# Fitting a helical minibinder to lumazine synthase

How do you cover exposed aromatic and aliphatic side chains while satisfying the charges around them? That is the problem at this site on bacterial 6,7-dimethyl-8-ribityllumazine synthase, where a hydrophobic stretch runs between an arginine-bearing loop and a helical patch of mixed charge. Every structure and outcome here is computed, and nothing has been measured.

Target sequence: MYREINRTQVPQDIAKDFKIAVVYASWHPEIIDKLIEGAKSTAIEANVPEENLQYFQVAGSYEIPQMVECLARSQTYAAIVPLGCVVQGRTNHFDLICNMLSTSLDQIGRKHAVAVSFGIVTAKDMDQAISRADGTKGNKGQEAMNAALSLAVSMKSAQ

The starting binder has 92 residues and meets the target with two helices: SEIEEALAKVEAQIIAIAPKLHKAQEIMFELEDKIDEAEERGESKDSKNMKELEKAFEAVDKAESKLVEEAFKLHEMKRVLEELIEALKAAQ

Modelled complex:
């Protein structure tokens, strides 16, 4: 039996000192912009100062793990929030790409003891990708920031 | 050590393969857009233009597939090498 973690609130007195890295891809800018706004609004609601959010742009989703590891290695950030978009379209290799990205990001977070969430939209087509960023089925950037902050708080408490 | 040197080489290969994957995906997206536009205009799947677009997409998709398989193997090699390094350090 699983207990659902409350993802709507992060203790404000802990998050106010967090530095957060947001790593985002350039591909599909309309979707990425919505993910960034969702992540930003979530961090601000959790009382993370806006000046503590640092943004790092990469060319595409394949570069995200490399930038995330560079930032994790610095030990500067309480959490790293990767934001990207992978659309299956006509390719036969969608699942392998998505698994490679999620596995790589998980390993980086564990290796460096830094909260790394998964804010990469993985969708069959553009309509589905848009729906995961525009509020109709939530916002993956908001979800990824909330998950990263929750994990970062938990990791700080375990120390 | 030889293991740490092997890890550095794998990491360099991961860095080198990423822009190739990105470029392949970019080309595939452009071809998909052209195919979608032709379908919206009512072009037959048997037209010369449509056949050429599908053939180009299949060629790039096949090349991207090989790059994805290589990248997956490189990431697995990285994981194994990192685990070996940690195990050797813990044994000291």
């Amino acid at each position: 039996m699983y207990r659902e973690i409350n993802r709507t609130q992060v203790p404000q007195d802990i998050a106010k000192d967090f530095k957060i890295a947001v790593v985002y891809a350039s591909w599909h800018p309309e979707i990425i912009d919505k993910l960034i706004e969702g992540a930003k609004s979530t961090a601000i609601e959790a009382n993370v100062p806006e000046e503590n959010l640092q943004y790092f742009q990469v060319a595409g989703s394949y570069e995200i793990p490399q930038m995330v590891e560079c930032l994790a290695r610095s030990q500067t950030y309480a959490a790293i929030v990767p934001l990207g978009c992978v659309v299956q379209g006509r390719t036969n290799h969608f699942d392998l790409i998505c698994n490679m990205l999620s596995t790589s990001l998980d390993q980086i977070g564990r290796k460096h003891a830094v909260a790394v969430s998964f804010g990469i939209v993985t969708a069959k087509d553009m309509d589905q990708a848009i729906s995961r960023a525009d509020g109709t089925k939530g916002n993956k950037g908001q979800e990824a920031m909330n998950a990263a902050l929750s994990l970062a708080v938990s990791m700080k408490s375990a120390q | 050590s030889e293991i740490e040197e092997a890890l550095a080489k794998v990491e360099a290969q991961i860095i080198a393969i990423a822009p190739k994957l990105h470029k392949a995906q970019e080309i595939m997206f452009e071809l998909e857009d052209k195919i979608d536009e032709a379908e919206e205009r009512g072009e037959s799947k048997d037209s010369k233009n449509m056949k050429e677009l599908e053939k180009a997409f299949e060629a790039v998709d096949k090349a991207e597939s090989k790059l994805v398989e290589e990248a997956f193997k490189l990431h697995e090699m990285k994981r194994v090498l990192e685990e070996l390094i940690e195990a050797l350090k813990a044994a000291q």

Each variant is built on the running best and compared with it. Mutations always refer to the binder.

## The charged ends of the site

E32D shortens the binder's Glu32, which lies against the target's Arg90 and hydrogen-bonds to its backbone. Modelled with the target, the variant seems no different as a binder and is set aside. Its placement is too uncertain to show what the aspartate touches.

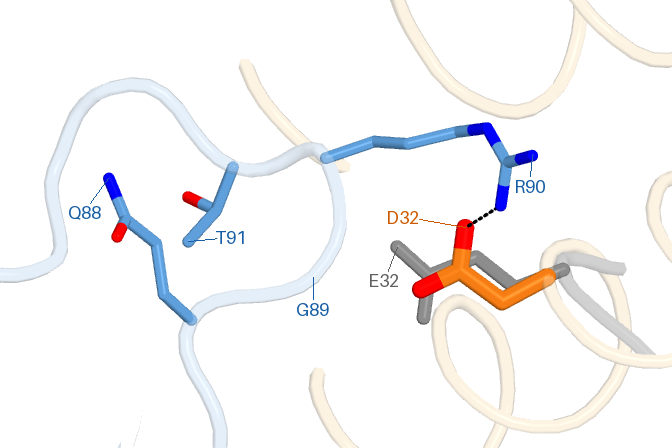
E32D beside target Gln88, Gly89, Arg90 and Thr91, with the old side chain gray, the new one orange and the target blue. Each close-up shows one of several predicted models, with close polar atoms joined by dashes; a bond that most other predictions lack is treated as absent in the text.

E11I+I35D changes Glu11, which sits near the like charge of target Glu69, and Ile35, which grazes target Arg90. With both applied, predicted binding is maintained, and the starting design stays. Ile11 only brushes target Gln66, and Asp35 finds no steady partner. Arg90 trades its salt bridges with binder Asp36 and Glu39 for one with Glu54, so gains and losses may cancel.

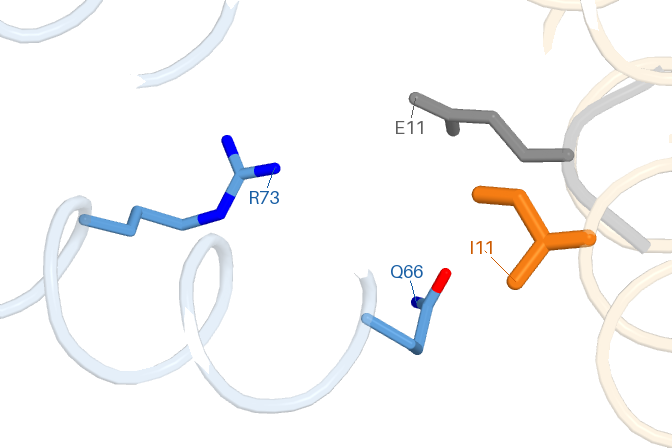
E11I with target Gln66 and Arg73.

S65E+E82R acts on helix 2. Ser65 hydrogen-bonds to target His93, while Glu82 forms a salt bridge with target Lys111 but lies close to Glu69. If the pair is introduced, binding is expected to stay about the same, so it is not adopted. No reliable pose emerges, although reversing a charge between an acid and a base could plausibly swap one repulsion for another.

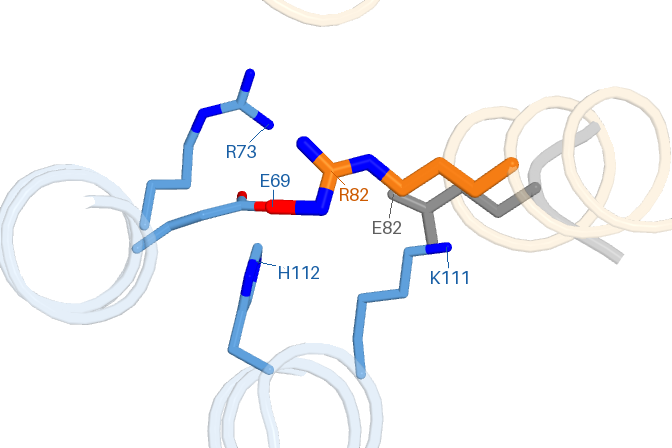
E82R among target Glu69, Arg73, Lys111 and His112.

## Helix 1 and the surface it crosses

I15W+Q25E replaces Ile15, which rests on target Gln66, and Gln25, which just reaches target Tyr62. The prediction is a probably better binder, and it becomes the running best. Trp15 keeps the packing and adds a hydrogen bond to Gln66, something isoleucine's side chain cannot do. Glu25 lies against Tyr62 and hydrogen-bonds to target Trp27. Both seem to pair surface coverage with a polar contact, and the credit cannot be divided.

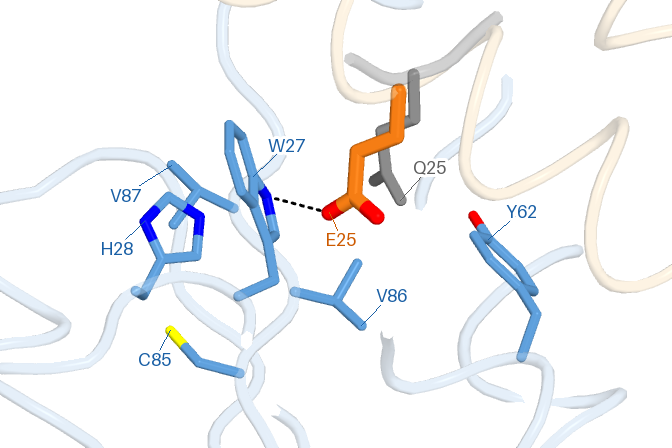
Q25E near target Trp27, His28, Tyr62 and Val86.

E26Y+I35A alters Glu26, which leans on target Trp27, and Ile35 at the edge of target Arg90. Against the running best, the pair sharply lowers predicted affinity and is dropped. The complex cannot be modelled with confidence. Tyrosine may fit poorly beside Trp27, or alanine may leave too little side chain near Arg90.

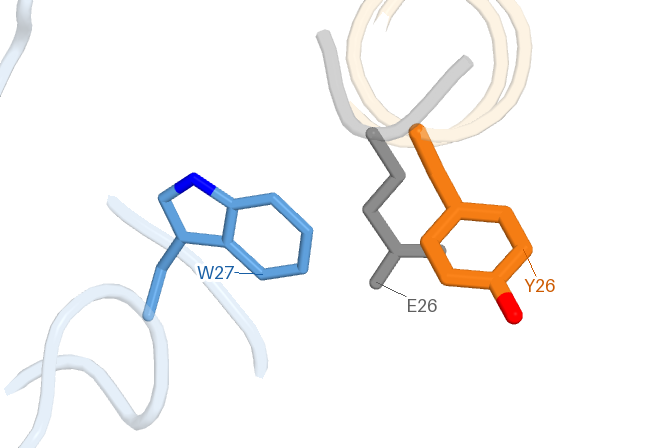
E26Y next to target Trp27.

E25I removes the glutamate that hydrogen-bonds to target Trp27 and lies on Tyr62. The modelled variant is seemingly a much weaker binder, so Glu25 stays. There is no trustworthy pose, but isoleucine cannot accept a side-chain hydrogen bond as glutamate and glutamine can. Despite its aromatic neighbours, this position appears to need a polar tip.

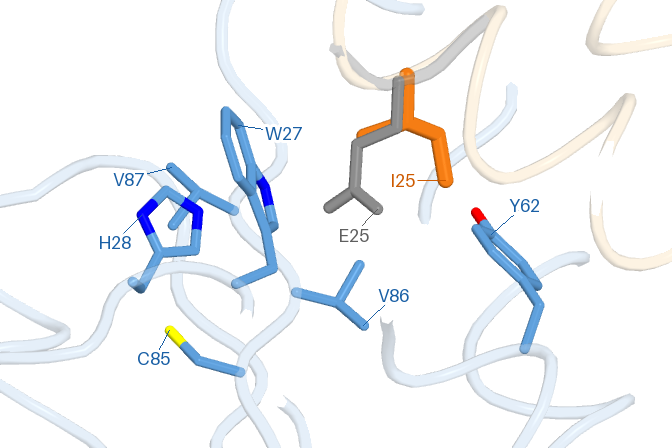
E25I laid onto the earlier design's pose, with target Trp27, His28, Tyr62 and Val86.

E11F replaces Glu11, still near target Glu69 but now also in a salt bridge with Arg73. With it applied, predicted binding is reduced, and Glu11 is retained. The pose is uncertain. Losing the salt bridge may cost more than relieving the repulsion saves; the earlier isoleucine was tolerated in a design without that bridge.

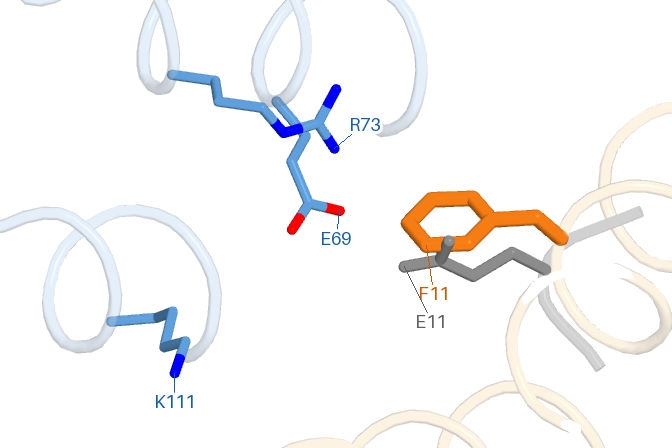
E11F facing target Glu69, Arg73 and Lys111.

## The middle of the interface

F72W enlarges Phe72 on helix 2, which sits on target Leu96. If it is introduced, binding is predicted to stay about the same, and phenylalanine remains. Tryptophan reaches target Asn99 and Met100 as well as Leu96, so covering more surface here apparently brings no benefit by itself.

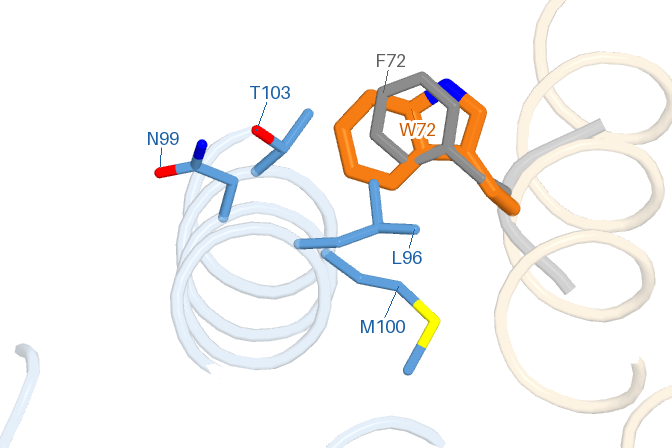
F72W over target Leu96, Asn99, Met100 and Thr103.

F29Y adds a hydroxyl to Phe29, which nestles against target Trp27, His28 and Met126. The model suggests a worse binder, and the mutation is discarded. No dependable pose shows why, but a hydroxyl in this cluster could be crowded, or stripped of water without gaining a partner.

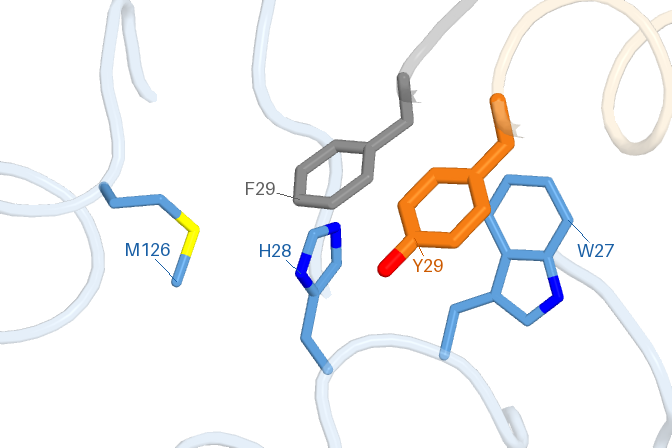
F29Y with target Trp27, His28 and Met126.

E64F replaces Glu64, which only skims target Tyr62, Thr91 and Ile97. Relative to the running best, it greatly raises predicted affinity and is carried forward. Phe64 packs against Ile97. On helix 1, Glu25 switches its hydrogen bond from Trp27 to Tyr62, and Ile14 engages target Gln66. The likely explanation is that a ring covers this largely nonpolar spot better than a poorly paired carboxylate.

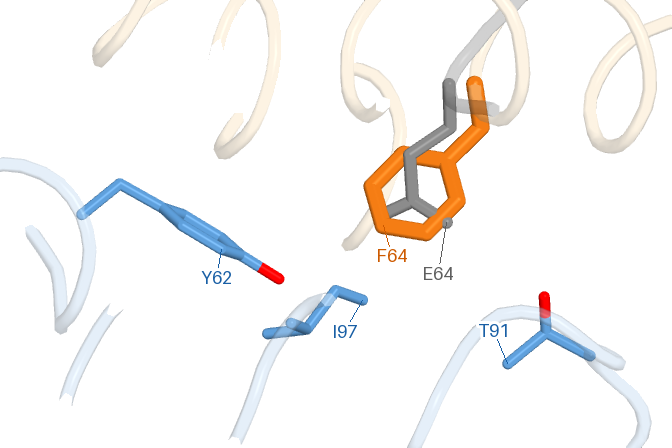
E64F among target Tyr62, Thr91 and Ile97.

E25P+E26V changes the neighbouring glutamates that contact target Tyr62 and Trp27, respectively. In the model this variant looks far weaker as a binder, and it is rejected. Its position on the target is unresolved. Proline removes the hydrogen-bonding side chain and tends to disrupt a helix, while valine is also a poor helix former, so either could contribute.

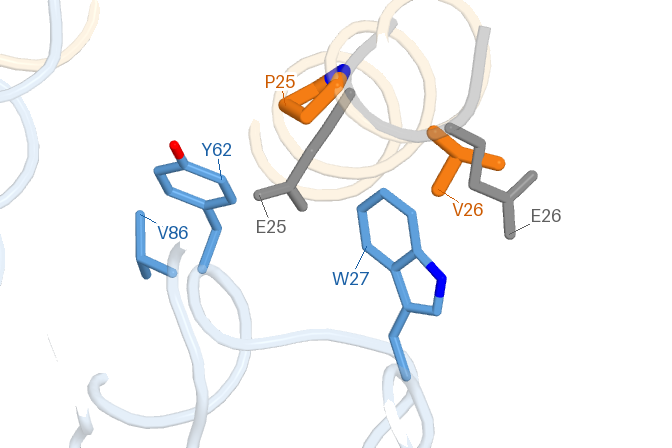
E25P and E26V beside target Trp27, Tyr62 and Val86.

F72L shrinks Phe72, which now touches both target Leu96 and Met100. With it applied, predicted binding is enhanced, giving a new running best. Leucine keeps the same partners, so its own contacts do not explain the gain. Elsewhere, binder Phe64 picks up target His93 and binder His22 meets Gly60, while other contacts fade. A smaller side chain may let the helices settle differently.

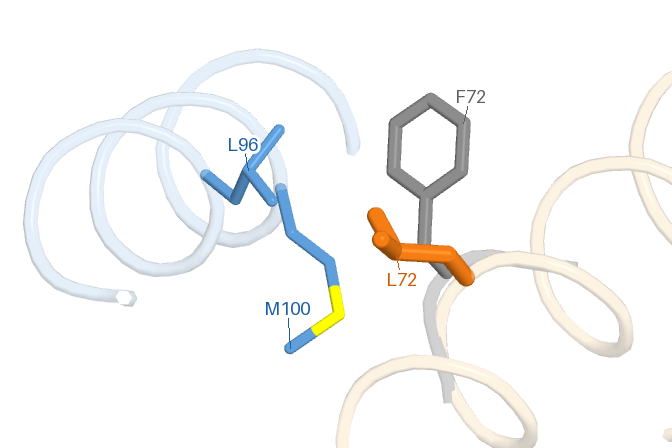
F72L against target Leu96 and Met100.

## The Arg90 loop and the interface rim

E32D returns in this newer background, where Glu32 lies on target Gly89 and Arg90 and hydrogen-bonds to the latter's backbone. If it is introduced, binding is again expected to change little, so it is not kept. Asp32 preserves those contacts and adds a salt bridge and a hydrogen bond from its own backbone to Arg90. The loop seems to accept either acid.

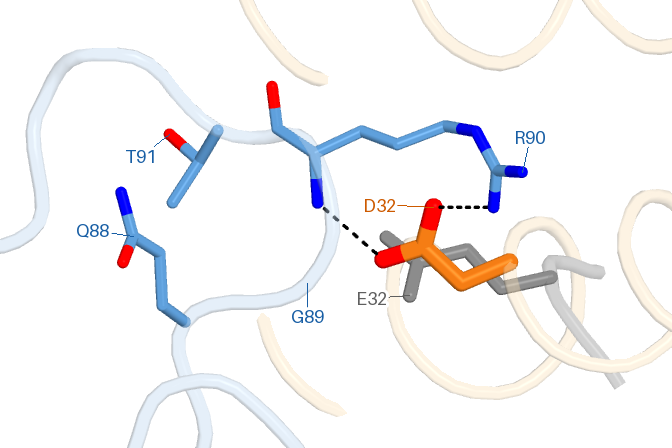
E32D at target Gln88, Gly89, Arg90 and Thr91.

E32D+E82D combines the same shortening at the loop with one at Glu82, which still pairs with target Lys111 near Glu69. This is probably a better binder according to the model, and both mutations are kept. Asp32 again forms a salt bridge with Arg90, and Asp82 retains glutamate's partners. Since E32D alone was neutral, the gain seems to need E82D, by itself or in combination. Binder Lys78 no longer sits close to target Arg73, which may ease repulsion.

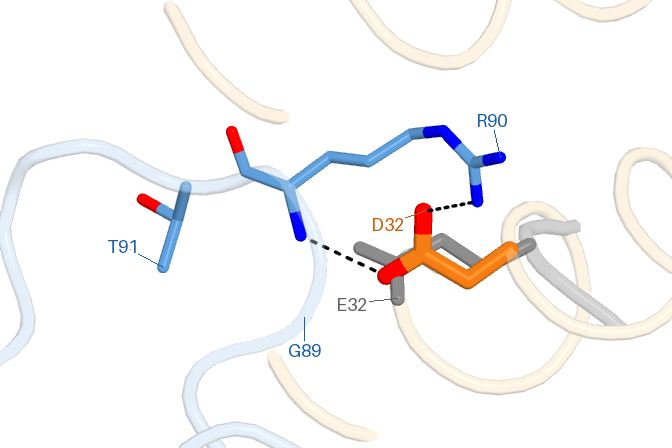
E32D with target Gly89, Arg90 and Thr91.

P19S replaces a proline in helix 1 that makes only glancing contact with target Glu63. Predicted affinity stays at the level of the running best, and Pro19 remains. Serine touches Glu63 just as lightly. Binder Trp15 gains contact with target Glu63 and Met67 while binder Arg79 leaves Gln107, apparently an even exchange.

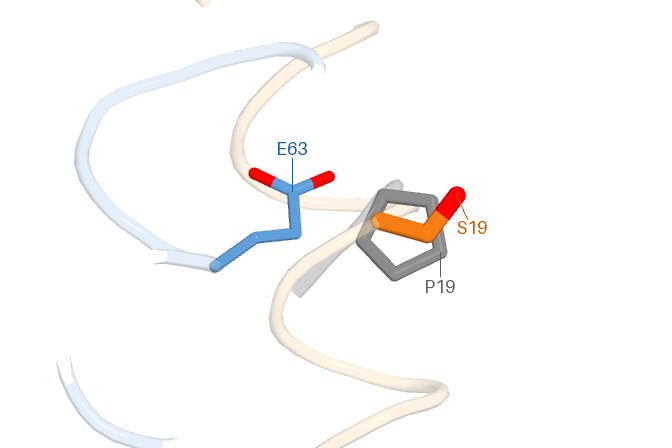
P19S near target Glu63.

S65G+H75K changes Ser65, which rests on target His93, and His75, which rests on Met100. The modelled variant is seemingly a stronger binder and becomes the running best. Lys75 keeps the Met100 contact and hydrogen-bonds to target Ser104, which suits a long aliphatic stem ending in an amine. Gly65 hardly reaches His93, but binder Asp61 gains hydrogen bonds to target Asn92, perhaps because glycine makes room. Neither mutation is tested alone.

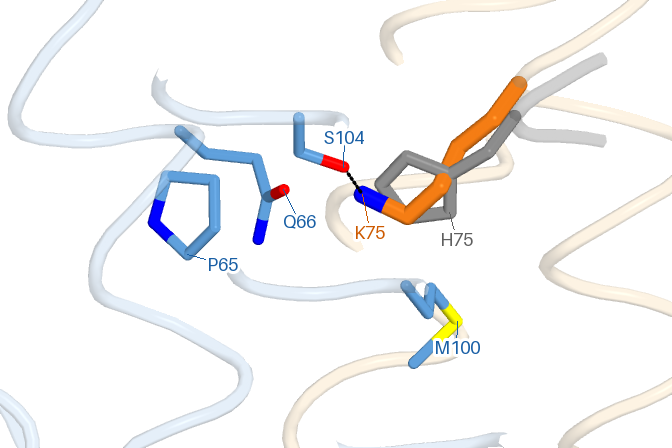
H75K with target Pro65, Gln66, Met100 and Ser104.

## What the target wants from a binder

The overall best design carries I15W+Q25E+E32D+E64F+S65G+F72L+H75K+E82D. It has a confidently modelled interface and is predicted to bind far better than the start.

Its sequence is: SEIEEALAKVEAQIWAIAPKLHKAEEIMFELDDKIDEAEERGESKDSKNMKELEKAFEAVDKAFGKLVEEALKLKEMKRVLDELIEALKAAQ

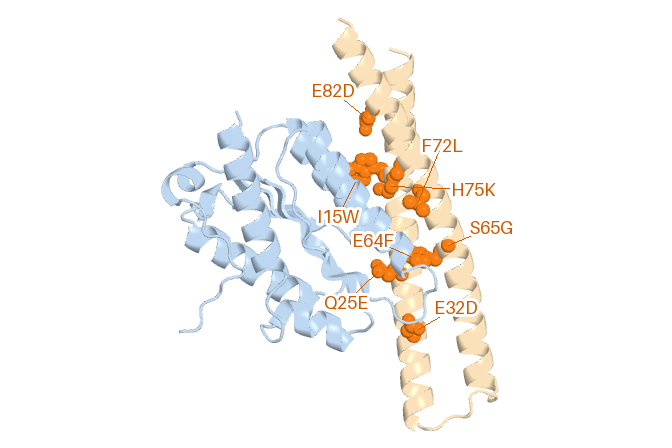
The final complex, with the target pale blue, the binder pale orange and side chains that differ from the start as orange spheres.

The predictions favor a hydrophobic centre with well-matched side chains. Binder Phe64 covers target Tyr62, His93 and Ile97, Val68 and Leu72 cover Leu96, and Phe29 meets Trp27, His28 and Met126. At position 72, leucine is preferred to the aromatics tried.

Around that centre, they favor residues that combine packing with polar contacts: Glu25 at target Tyr62, Lys75 at Met100 and Ser104, and Asp61 along the loop from Thr91 to His93. Trp15 on target Gln66 and the small Gly65 also belong to the favored design, though each arrived with a partner mutation. Acids suit the ends, with binder Asp32, Asp36 and Glu39 around target Arg90, Glu11 at Arg73 and Asp82 at Lys111.

The predictions argue against a nonpolar residue at binder position 25, tyrosine at 29 and phenylalanine at 11. Replacing Glu26 also looks risky, although it was only changed in pairs.